The target is bacterial holo-[acyl-carrier-protein] synthase.

Target sequence: MVGIDIVDIARISGILERHGERFLGKVFTPREIDYARGRKKSMEQSLAGRFAAKEAFMKASGRRLAFTDIEVLSQAGRPFIMFRGNRYDEVSISHEKSYAVSVVIRKDVKKGDI

Starting nanobody, numbered sequentially along the chain: QVQLVETGGGLVQAGGSLRLSCAASGNIDSILLMGWFRQAPGKQRELVAAIDIMGRAHYADSVKGRFTISRDNTKGSVYLQMNSLKPEDTAVYYCAASDDMYAGSDWDYWGRGTQVTVSS

Computed backbone of the complex, before any changes:
Amino acid sequence: MVGIDIVDIARISGILERHGERFLGKVFTPREIDYARGRKKSMEQSLAGRFAAKEAFMKASGRRLAFTDIEVLSQAGRPFIMFRGNRYDEVSISHEKSYAVSVVIRKDVKKGDI
Amino acid sequence: QVQLVETGGGLVQAGGSLRLSCAASGNIDSILLMGWFRQAPGKQRELVAAIDIMGRAHYADSVKGRFTISRDNTKGSVYLQMNSLKPEDTAVYYCAASDDMYAGSDWDYWGRGTQVTVSS
């Protein structure tokens, strides 16, 4: 199945301003937060992209999942998802001005997975 | 710490529409997720729709395309527009909210409920 999501980066900025670290901890893992903070000026763009990827993953999975159970990491500039000990490479994140977009494809679903 | 009050329930004919409102008071800045549950007589309470602080909405399959959830983050309000109502939609509807972005069946705050009755 295919999941897609688009995020207004300014909405991330507004939520961080109002809810701060509490929002970050409810949505992102420590590794994702550390990565985003290392991006400095691009932090909010990175967070928006990862939020879009998590949502796209849920859409591709056909069910709601806890945001912190879906970990969006990067290797050699390419995103991948870790979920319940499994790696998923069929994910892409792109940015344009004020928006981040992600597409996720779920080709293989093991018995007992989502 | 958070109180939820539902309004807008009532009696409506099949095919009609109804709009539910829920107002949150207290520490509304803690709320990341708001939603609606319903419980018909003799049935388990079920999630109808949920919407998070980022505006992402989720619906039960039975109401997709007929119901629309929306929220006003500054007021701490959530709304459920119910169109094309069926007798099967008859239930007590509960507003719920959570301090988390995801919640299963155990949300943090619950309203007292409002009755929706759809006559044929």

All structures and binding effects described here are computed, not measured.

Round 1 examines binding for the L32F/M101F variant, and the predicted result is parity with the starting design. In the binder's CDR1, L32 rests against target H19 and K26, and the larger phenylalanine also reaches R22 and F23. In CDR3, F101 keeps the methionine's contacts with target F23, V27 and F67 but trades F51 for K26. Binder D99 gains a salt bridge to target K26, while binder I53 and M54 lose some packing. Gains and losses may cancel, and neither mutation is kept.

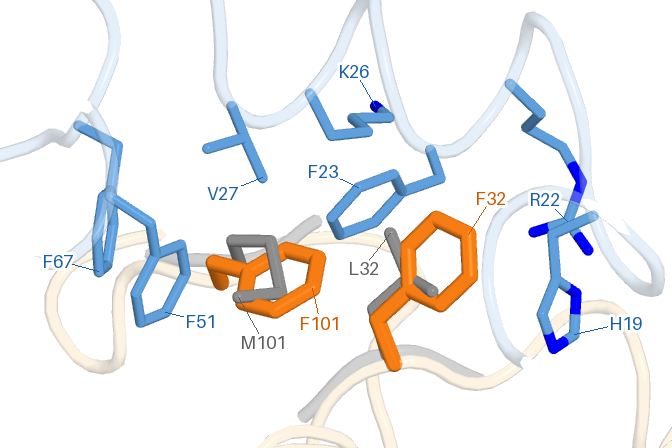
L32F/M101F near target H19, F23, K26 and F67, with old side chains gray, new ones orange and target residues blue. The close-ups each come from a single predicted structure, whose polar contacts are dashed; the discussion ignores those that don't recur across predictions.

In round 2, incorporating I53D/R56D is predicted to reduce affinity sharply. In the starting CDR2, I53 lies against target I15, H19 and F23, while R56 forms a salt bridge with target D5, hydrogen bonds to the I6 backbone and leans on F51 and E55. The variant cannot be placed reliably, so its contacts are unknown. Plausibly, one carboxylate faces a greasy patch and the other faces acidic residues. The starting design stays.

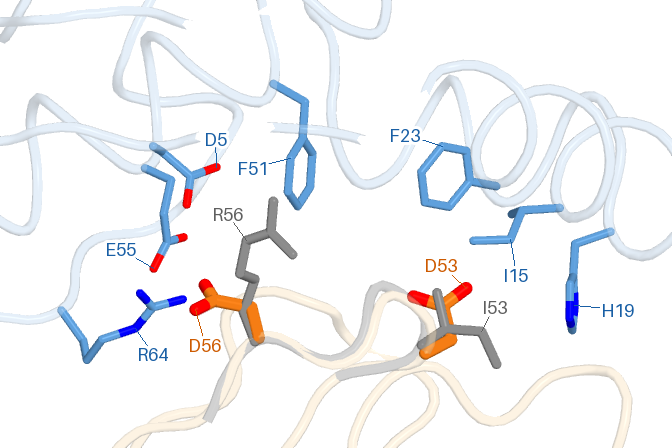
I53D/R56D laid onto the earlier design's pose, with target D5, I15, F23 and E55.

Looking at L32I/D99S in round 3, the computed verdict is strongly unfavorable. Binder I32 loses target H19 and only grazes K26, although S99 gains a backbone hydrogen bond to K26. Binder S30 also loses its backbone hydrogen bond to target R22, and binder M101 leaves target F23. Isoleucine, branched close to the backbone, may fit poorly here, but either mutation could be responsible. Both are dropped.

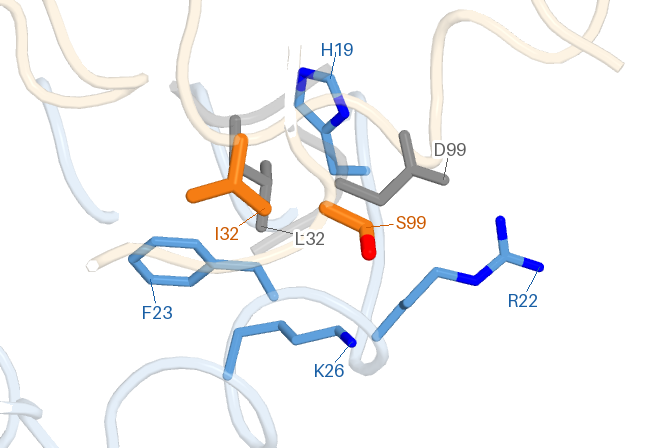
L32I/D99S beside target H19, R22, F23 and K26.

The I53L/Y102V variant of round 4 looks, in the model, like a worse binder than the starting design. Binder L53 keeps target I15 and H19 and adds a backbone hydrogen bond to R11, but loses F23. Binder Y102 lay along the target loop of R64, L65 and A66, whereas the smaller valine meets F67 instead. The bond from binder S30 to target R22 disappears again. Lost packing at either site could explain the result, and the pair is discarded.

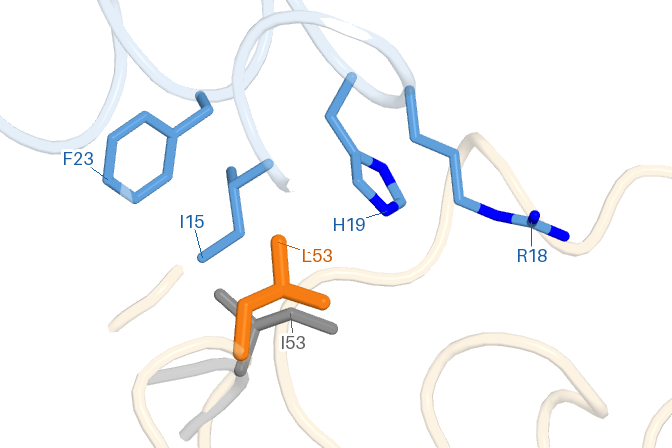
I53L among target I15, R18, H19 and F23.

In round 5, the L32F change alone is predicted to help binding. The ring extends leucine's contacts with target H19 and K26 to R22 and F23, and binder D99 again forms a salt bridge with K26. A broad aromatic face probably suits this mix of rings and long basic side chains. Comparison with round 1 suggests that M101F had masked the benefit. L32F is carried forward in the best design so far.

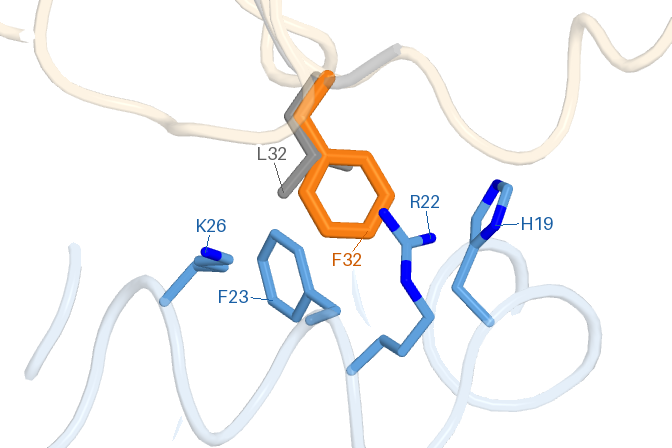
L32F with target H19, R22, F23 and K26.

As a result of D29L/R56P in round 6, predicted affinity is lost. Binder L29 touches target R18 and keeps a backbone hydrogen bond to H19, but not the one to R22. Proline gives up the arginine's links to target D5, I6 and F51 and only skims E55, and it may also strain CDR2. Binder D52 now sits near the like-charged target E55, and the D99 salt bridge breaks. Neither mutation is kept.

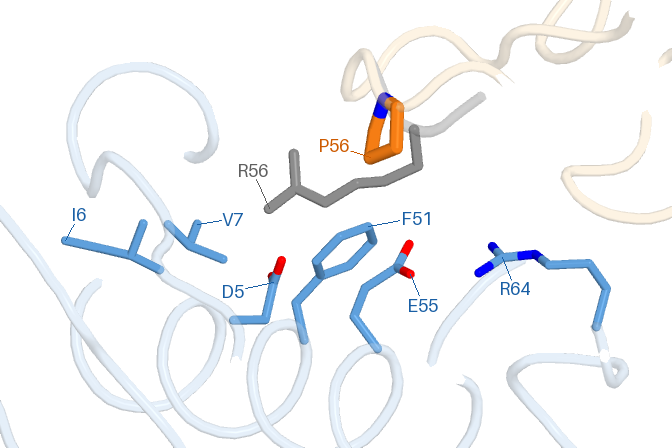
R56P near target D5, I6, F51 and E55.

Round 7 examines R56L, and the computed result is parity with the best design so far. Leucine retains contact with target E55 but loses D5, I6 and F51. It also removes a positive charge from beside target R11, and binder framework residue L47 comes against target R64, which may compensate. The salt bridge to D5 therefore appears dispensable, but with no gain to carry forward, R56 stays.

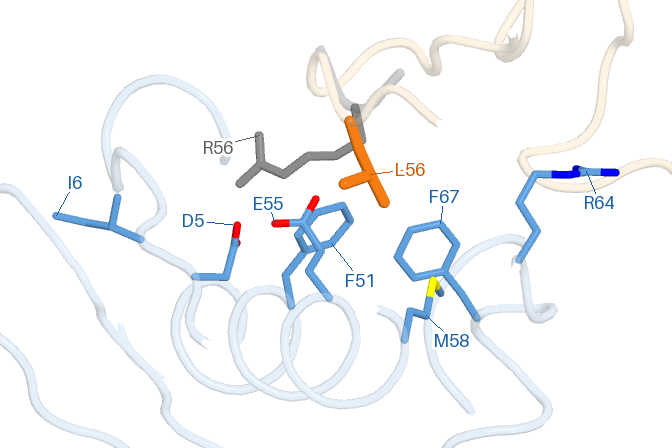
R56L near target D5, F51, E55 and R64.

Incorporating D52N/G55F in round 8 is expected to boost affinity. Binder G55 hardly reached target R11, whereas F55 lies against it, as aromatic rings often do with arginine. Binder N52, like the aspartate before it, makes only glancing contact, but it removes a negative charge that sat near target E55 in rounds 6 and 7. Either effect could outweigh the loss of the backbone hydrogen bond from binder M54 to R11. Both mutations are carried forward.

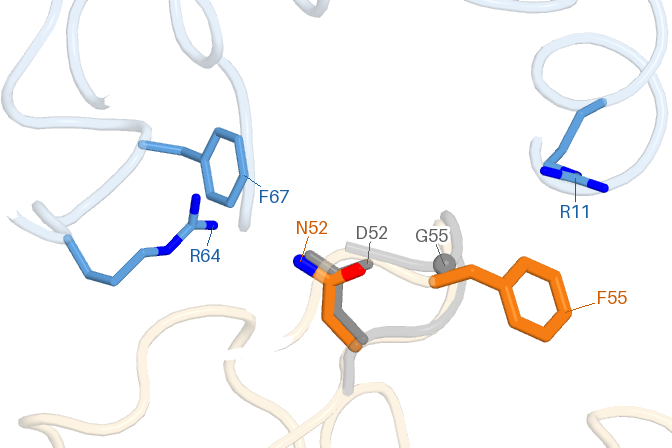
D52N/G55F with target R11, R64 and F67.

Looking at D29E in round 9, the predicted verdict is neutral. In the best design so far, binder D29 has a salt bridge to target R18 and backbone hydrogen bonds to H19 and R22. The longer glutamate keeps the H19 bond and rests against R18 without bridging to it. Preserving the charge near this basic patch may be enough. D29 remains.

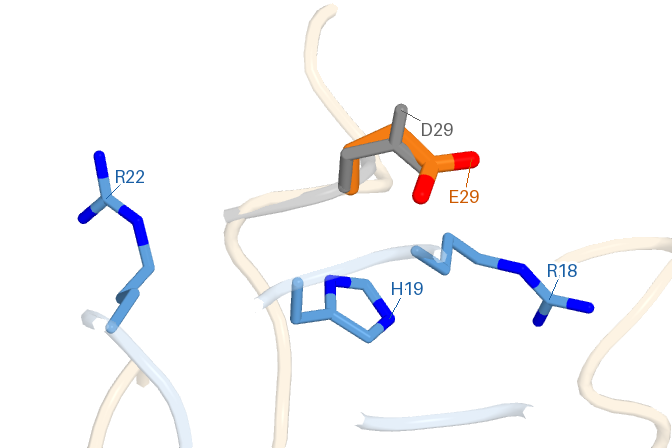
D29E beside target R18, H19 and R22.

In round 10, the modelled A103S/W107F variant looks like neither a better nor a worse binder than the best design so far. Neither original CDR3 residue touches the target consistently. Afterwards, S103 just brushes target R64 and F107 still makes no lasting contact, which fits the unchanged outcome. The pair is not adopted.

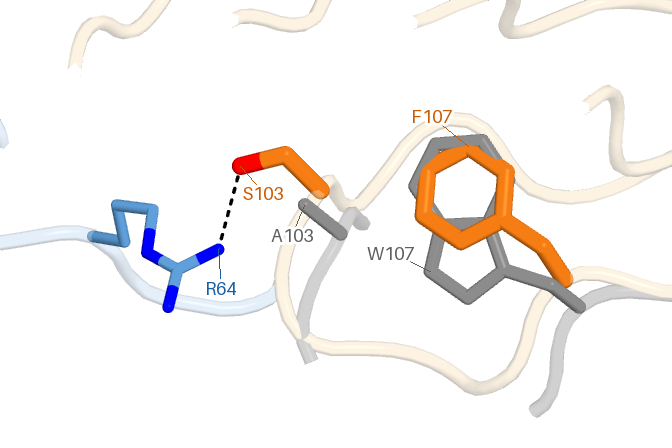
A103S/W107F with target R64.

The Y102T change in round 11 is computed to be neutral for binding. The binder's tyrosine lies on target L65 and A66, while threonine touches R64 and L65 and hydrogen bonds to the L65 backbone. That bond, which the valine side chain of round 4 could not offer, may make up for the missing ring. Y102 is retained.

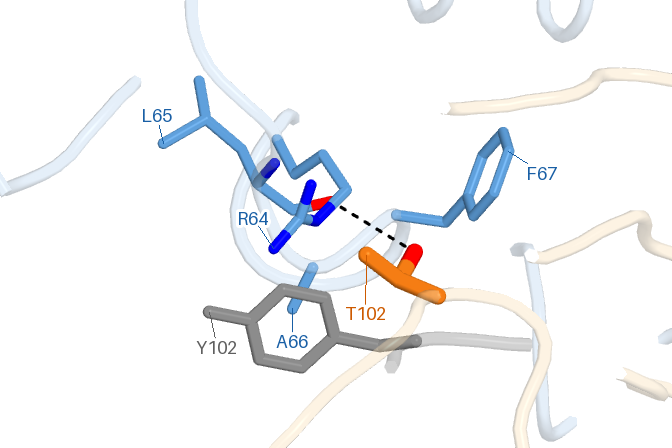
Y102T along target R64, L65, A66 and F67.

As a result of D29Y/M101Y in round 12, much predicted affinity is lost. No dependable bound arrangement emerges, so only the old contacts offer clues. Tyrosine at binder position 29 removes the charge that paired with target R18. At 101, it puts a rigid, polar-tipped ring where flexible methionine nestled among target F23, V27, F51 and F67. Either could be costly, and both are dropped.

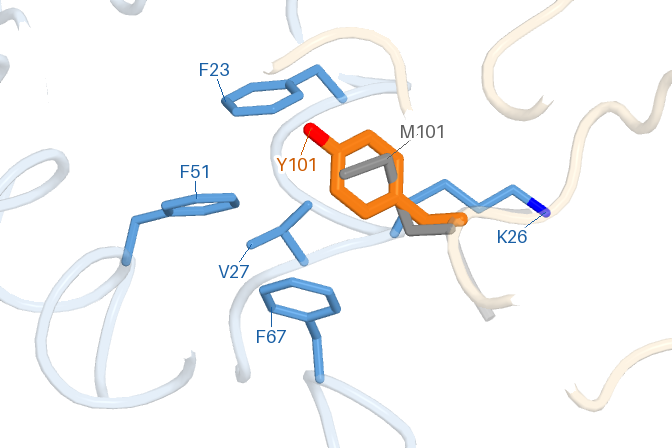
M101Y with target F23, V27, F51 and F67.

Round 13 examines S30W/Y102L, and the result is a predicted loss relative to the best design so far. Binder W30 leans on target R22, which serine only grazed, and L102 keeps the tyrosine's contacts with target L65 and A66. Binder H58 comes away from target R64, but otherwise the contacts do little to explain the decline. The variant is set aside.

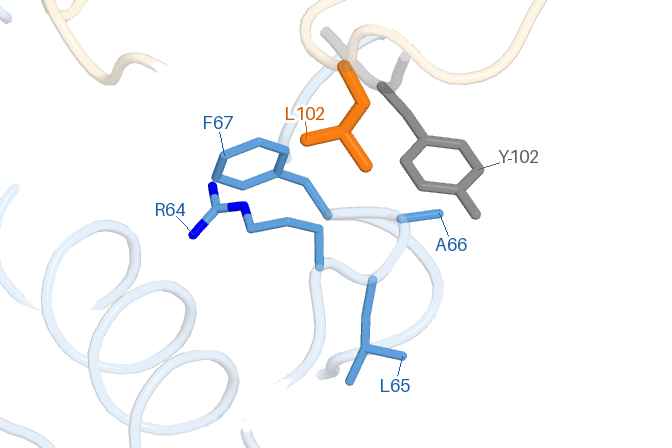
Y102L along target R64, L65, A66 and F67.

Incorporating S30N/R56V in round 14 is expected to reduce affinity greatly. Binder N30 gains a hydrogen bond to target R22, but its neighbor D29 loses the salt bridge to target R18. Binder V56 stays against target F51 and E55 without the arginine's bonds to D5 and I6. Since R56L shed those bonds at no apparent cost, valine's shape or the disturbance in CDR1 is a likelier cause. Neither mutation is kept.

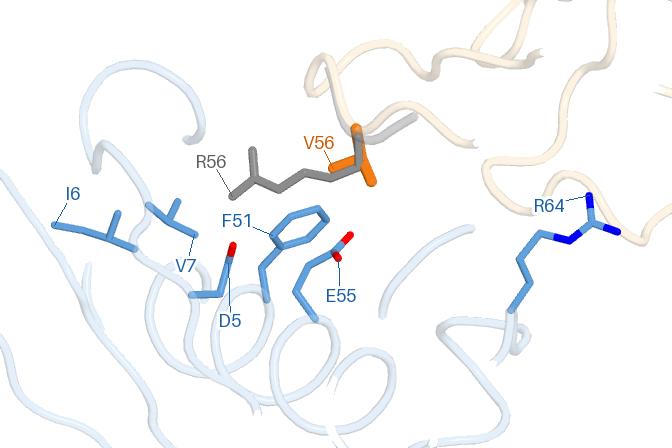
R56V near target D5, I6, F51 and E55.

Looking at I53Q in round 15, the computed verdict is strongly unfavorable. Glutamine hydrogen bonds to target H19 but gives up the isoleucine's packing against I15, H19 and F23. Binder M54 also leaves F23, and the salt bridges made by binder D29 and D99 break. This single mutation suggests that a hydrogen bond cannot replace a hydrophobic fit at position 53, in line with round 2. I53 stays.

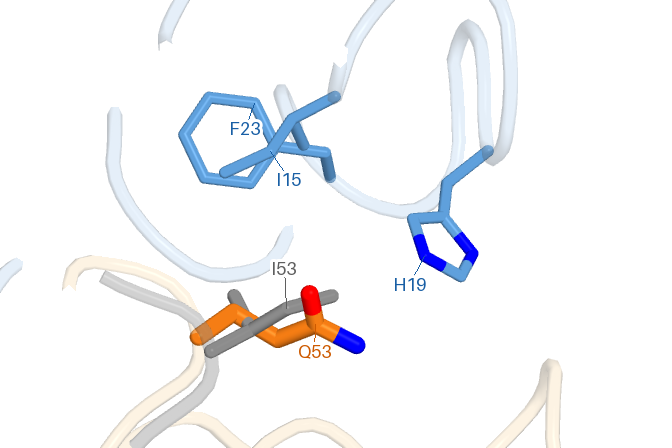
I53Q among target I15, H19 and F23.

The A103S/S105E variant of round 16 looks, by prediction, like a better binder than the best design so far. Unlike alanine, binder S103 makes a backbone hydrogen bond to target R64, while position 105 has no lasting contact before or after. Binder L47 settles against R64 and binder D100 against target K26. Binder D99 swaps its K26 salt bridge for a backbone hydrogen bond to target R22, and binder D29 loses its bond to target H19. A103S brought no gain alongside W107F, so E105 may matter, perhaps through loop shape or attraction to this basic surface, but neither mutation is tested alone. Both are carried forward.

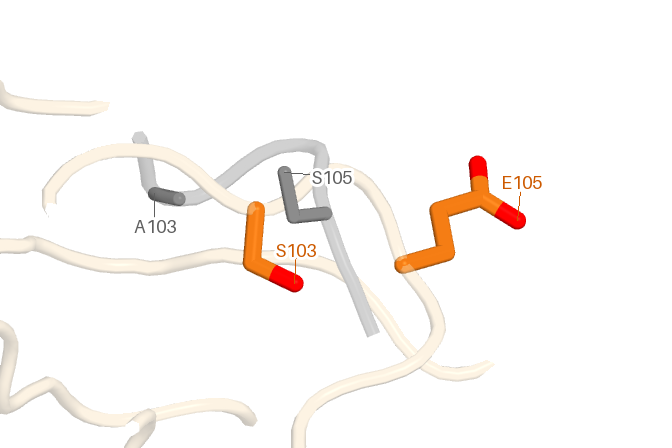
A103S/S105E on the binder, with no target residue near enough to be drawn.

As a result of D29N/I31S in round 17, modelled affinity falls. The uncharged N29 loses the salt bridge to target R18, and S31 loses the isoleucine's faint contact with target R22. Binder D99 also lets go of R22. The missing charge is a plausible cause, though I31 might also support the shape of CDR1. The pair is discarded.

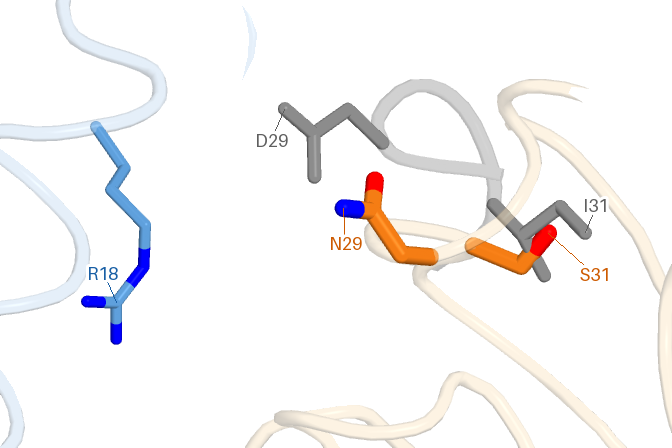
D29N/I31S with target R18.

In round 18, the F32L/G104S change is predicted to hurt binding badly. Back to leucine, binder position 32 holds only target K26 and loses H19, R22 and F23. Binder S104 lacks the glycine's light touch on target R64, and the contacts that binder L47, D99 and D100 gained in round 16 vanish. This agrees with the value of the ring in round 5, although replacing a flexible glycine may add to the damage. F32 and G104 remain.

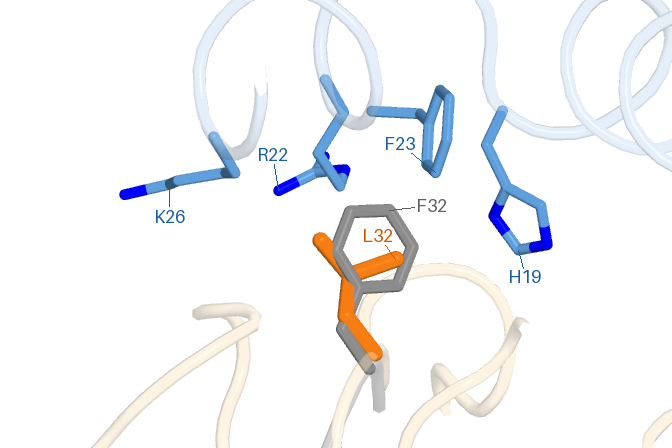
F32L with target H19, R22, F23 and K26.

Round 19 examines M54L, and the predicted result is parity with the best design so far. Leucine sits among the same target residues as methionine: R11, I12, I15, F23 and F51. This largely hydrophobic pocket seems to accept either of these similarly sized side chains. M54 is retained.

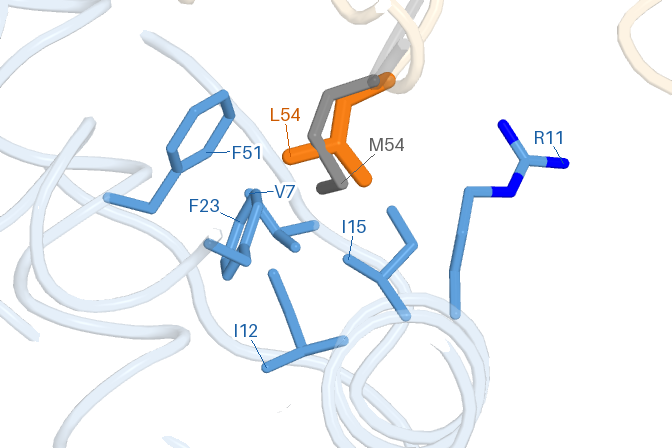
M54L among target R11, I12, I15, F23 and F51.

The best design overall carries L32F/D52N/G55F/A103S/S105E. It is predicted to bind far better than the starting nanobody, and its interface is modelled with confidence.

Final sequence: QVQLVETGGGLVQAGGSLRLSCAASGNIDSIFLMGWFRQAPGKQRELVAAINIMFRAHYADSVKGRFTISRDNTKGSVYLQMNSLKPEDTAVYYCAASDDMYSGEDWDYWGRGTQVTVSS

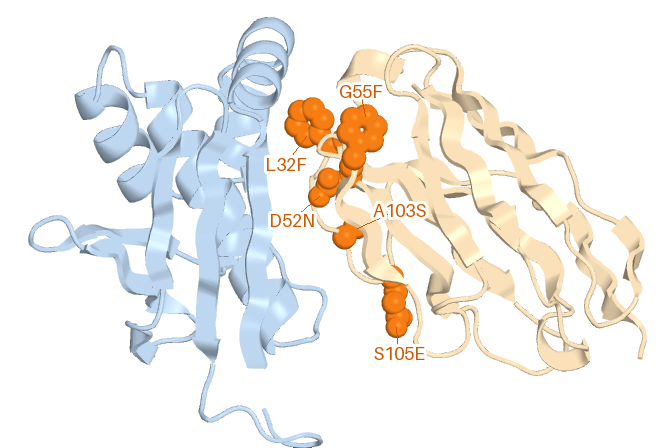
The whole final complex, with the target pale blue, the binder pale orange and the side chains that differ from the start as orange spheres.

Against this target, the predictions favor a hydrophobic center gathered around target F23. The clearest preferences are for phenylalanine at binder position 32, spanning target H19, R22, F23 and K26, and for isoleucine at 53, against target I15, H19 and F23. Binder position 54 takes methionine or leucine. Flexible methionine appears preferable to an aromatic ring at 101, though that evidence comes from paired mutations.

Around this center, the predictions favor partners for the target's arginines: an acidic residue at binder position 29 for R18, phenylalanine at 55 for R11, and serine at 103 with its backbone hydrogen bond to R64. F55 shares its credit with the neutral N52, and S103 with the acidic E105. Binder position 56 tolerates leucine as well as arginine, and 102 tolerates threonine as well as tyrosine.

The predictions argue against a polar or charged side chain at binder position 53 and a smaller aliphatic one at 32. With less certainty, because these mutations came in pairs, they also disfavor removing the charge at 29, enlarging S30, replacing G104, putting valine or leucine at 102, and putting aspartate, proline or valine at 56.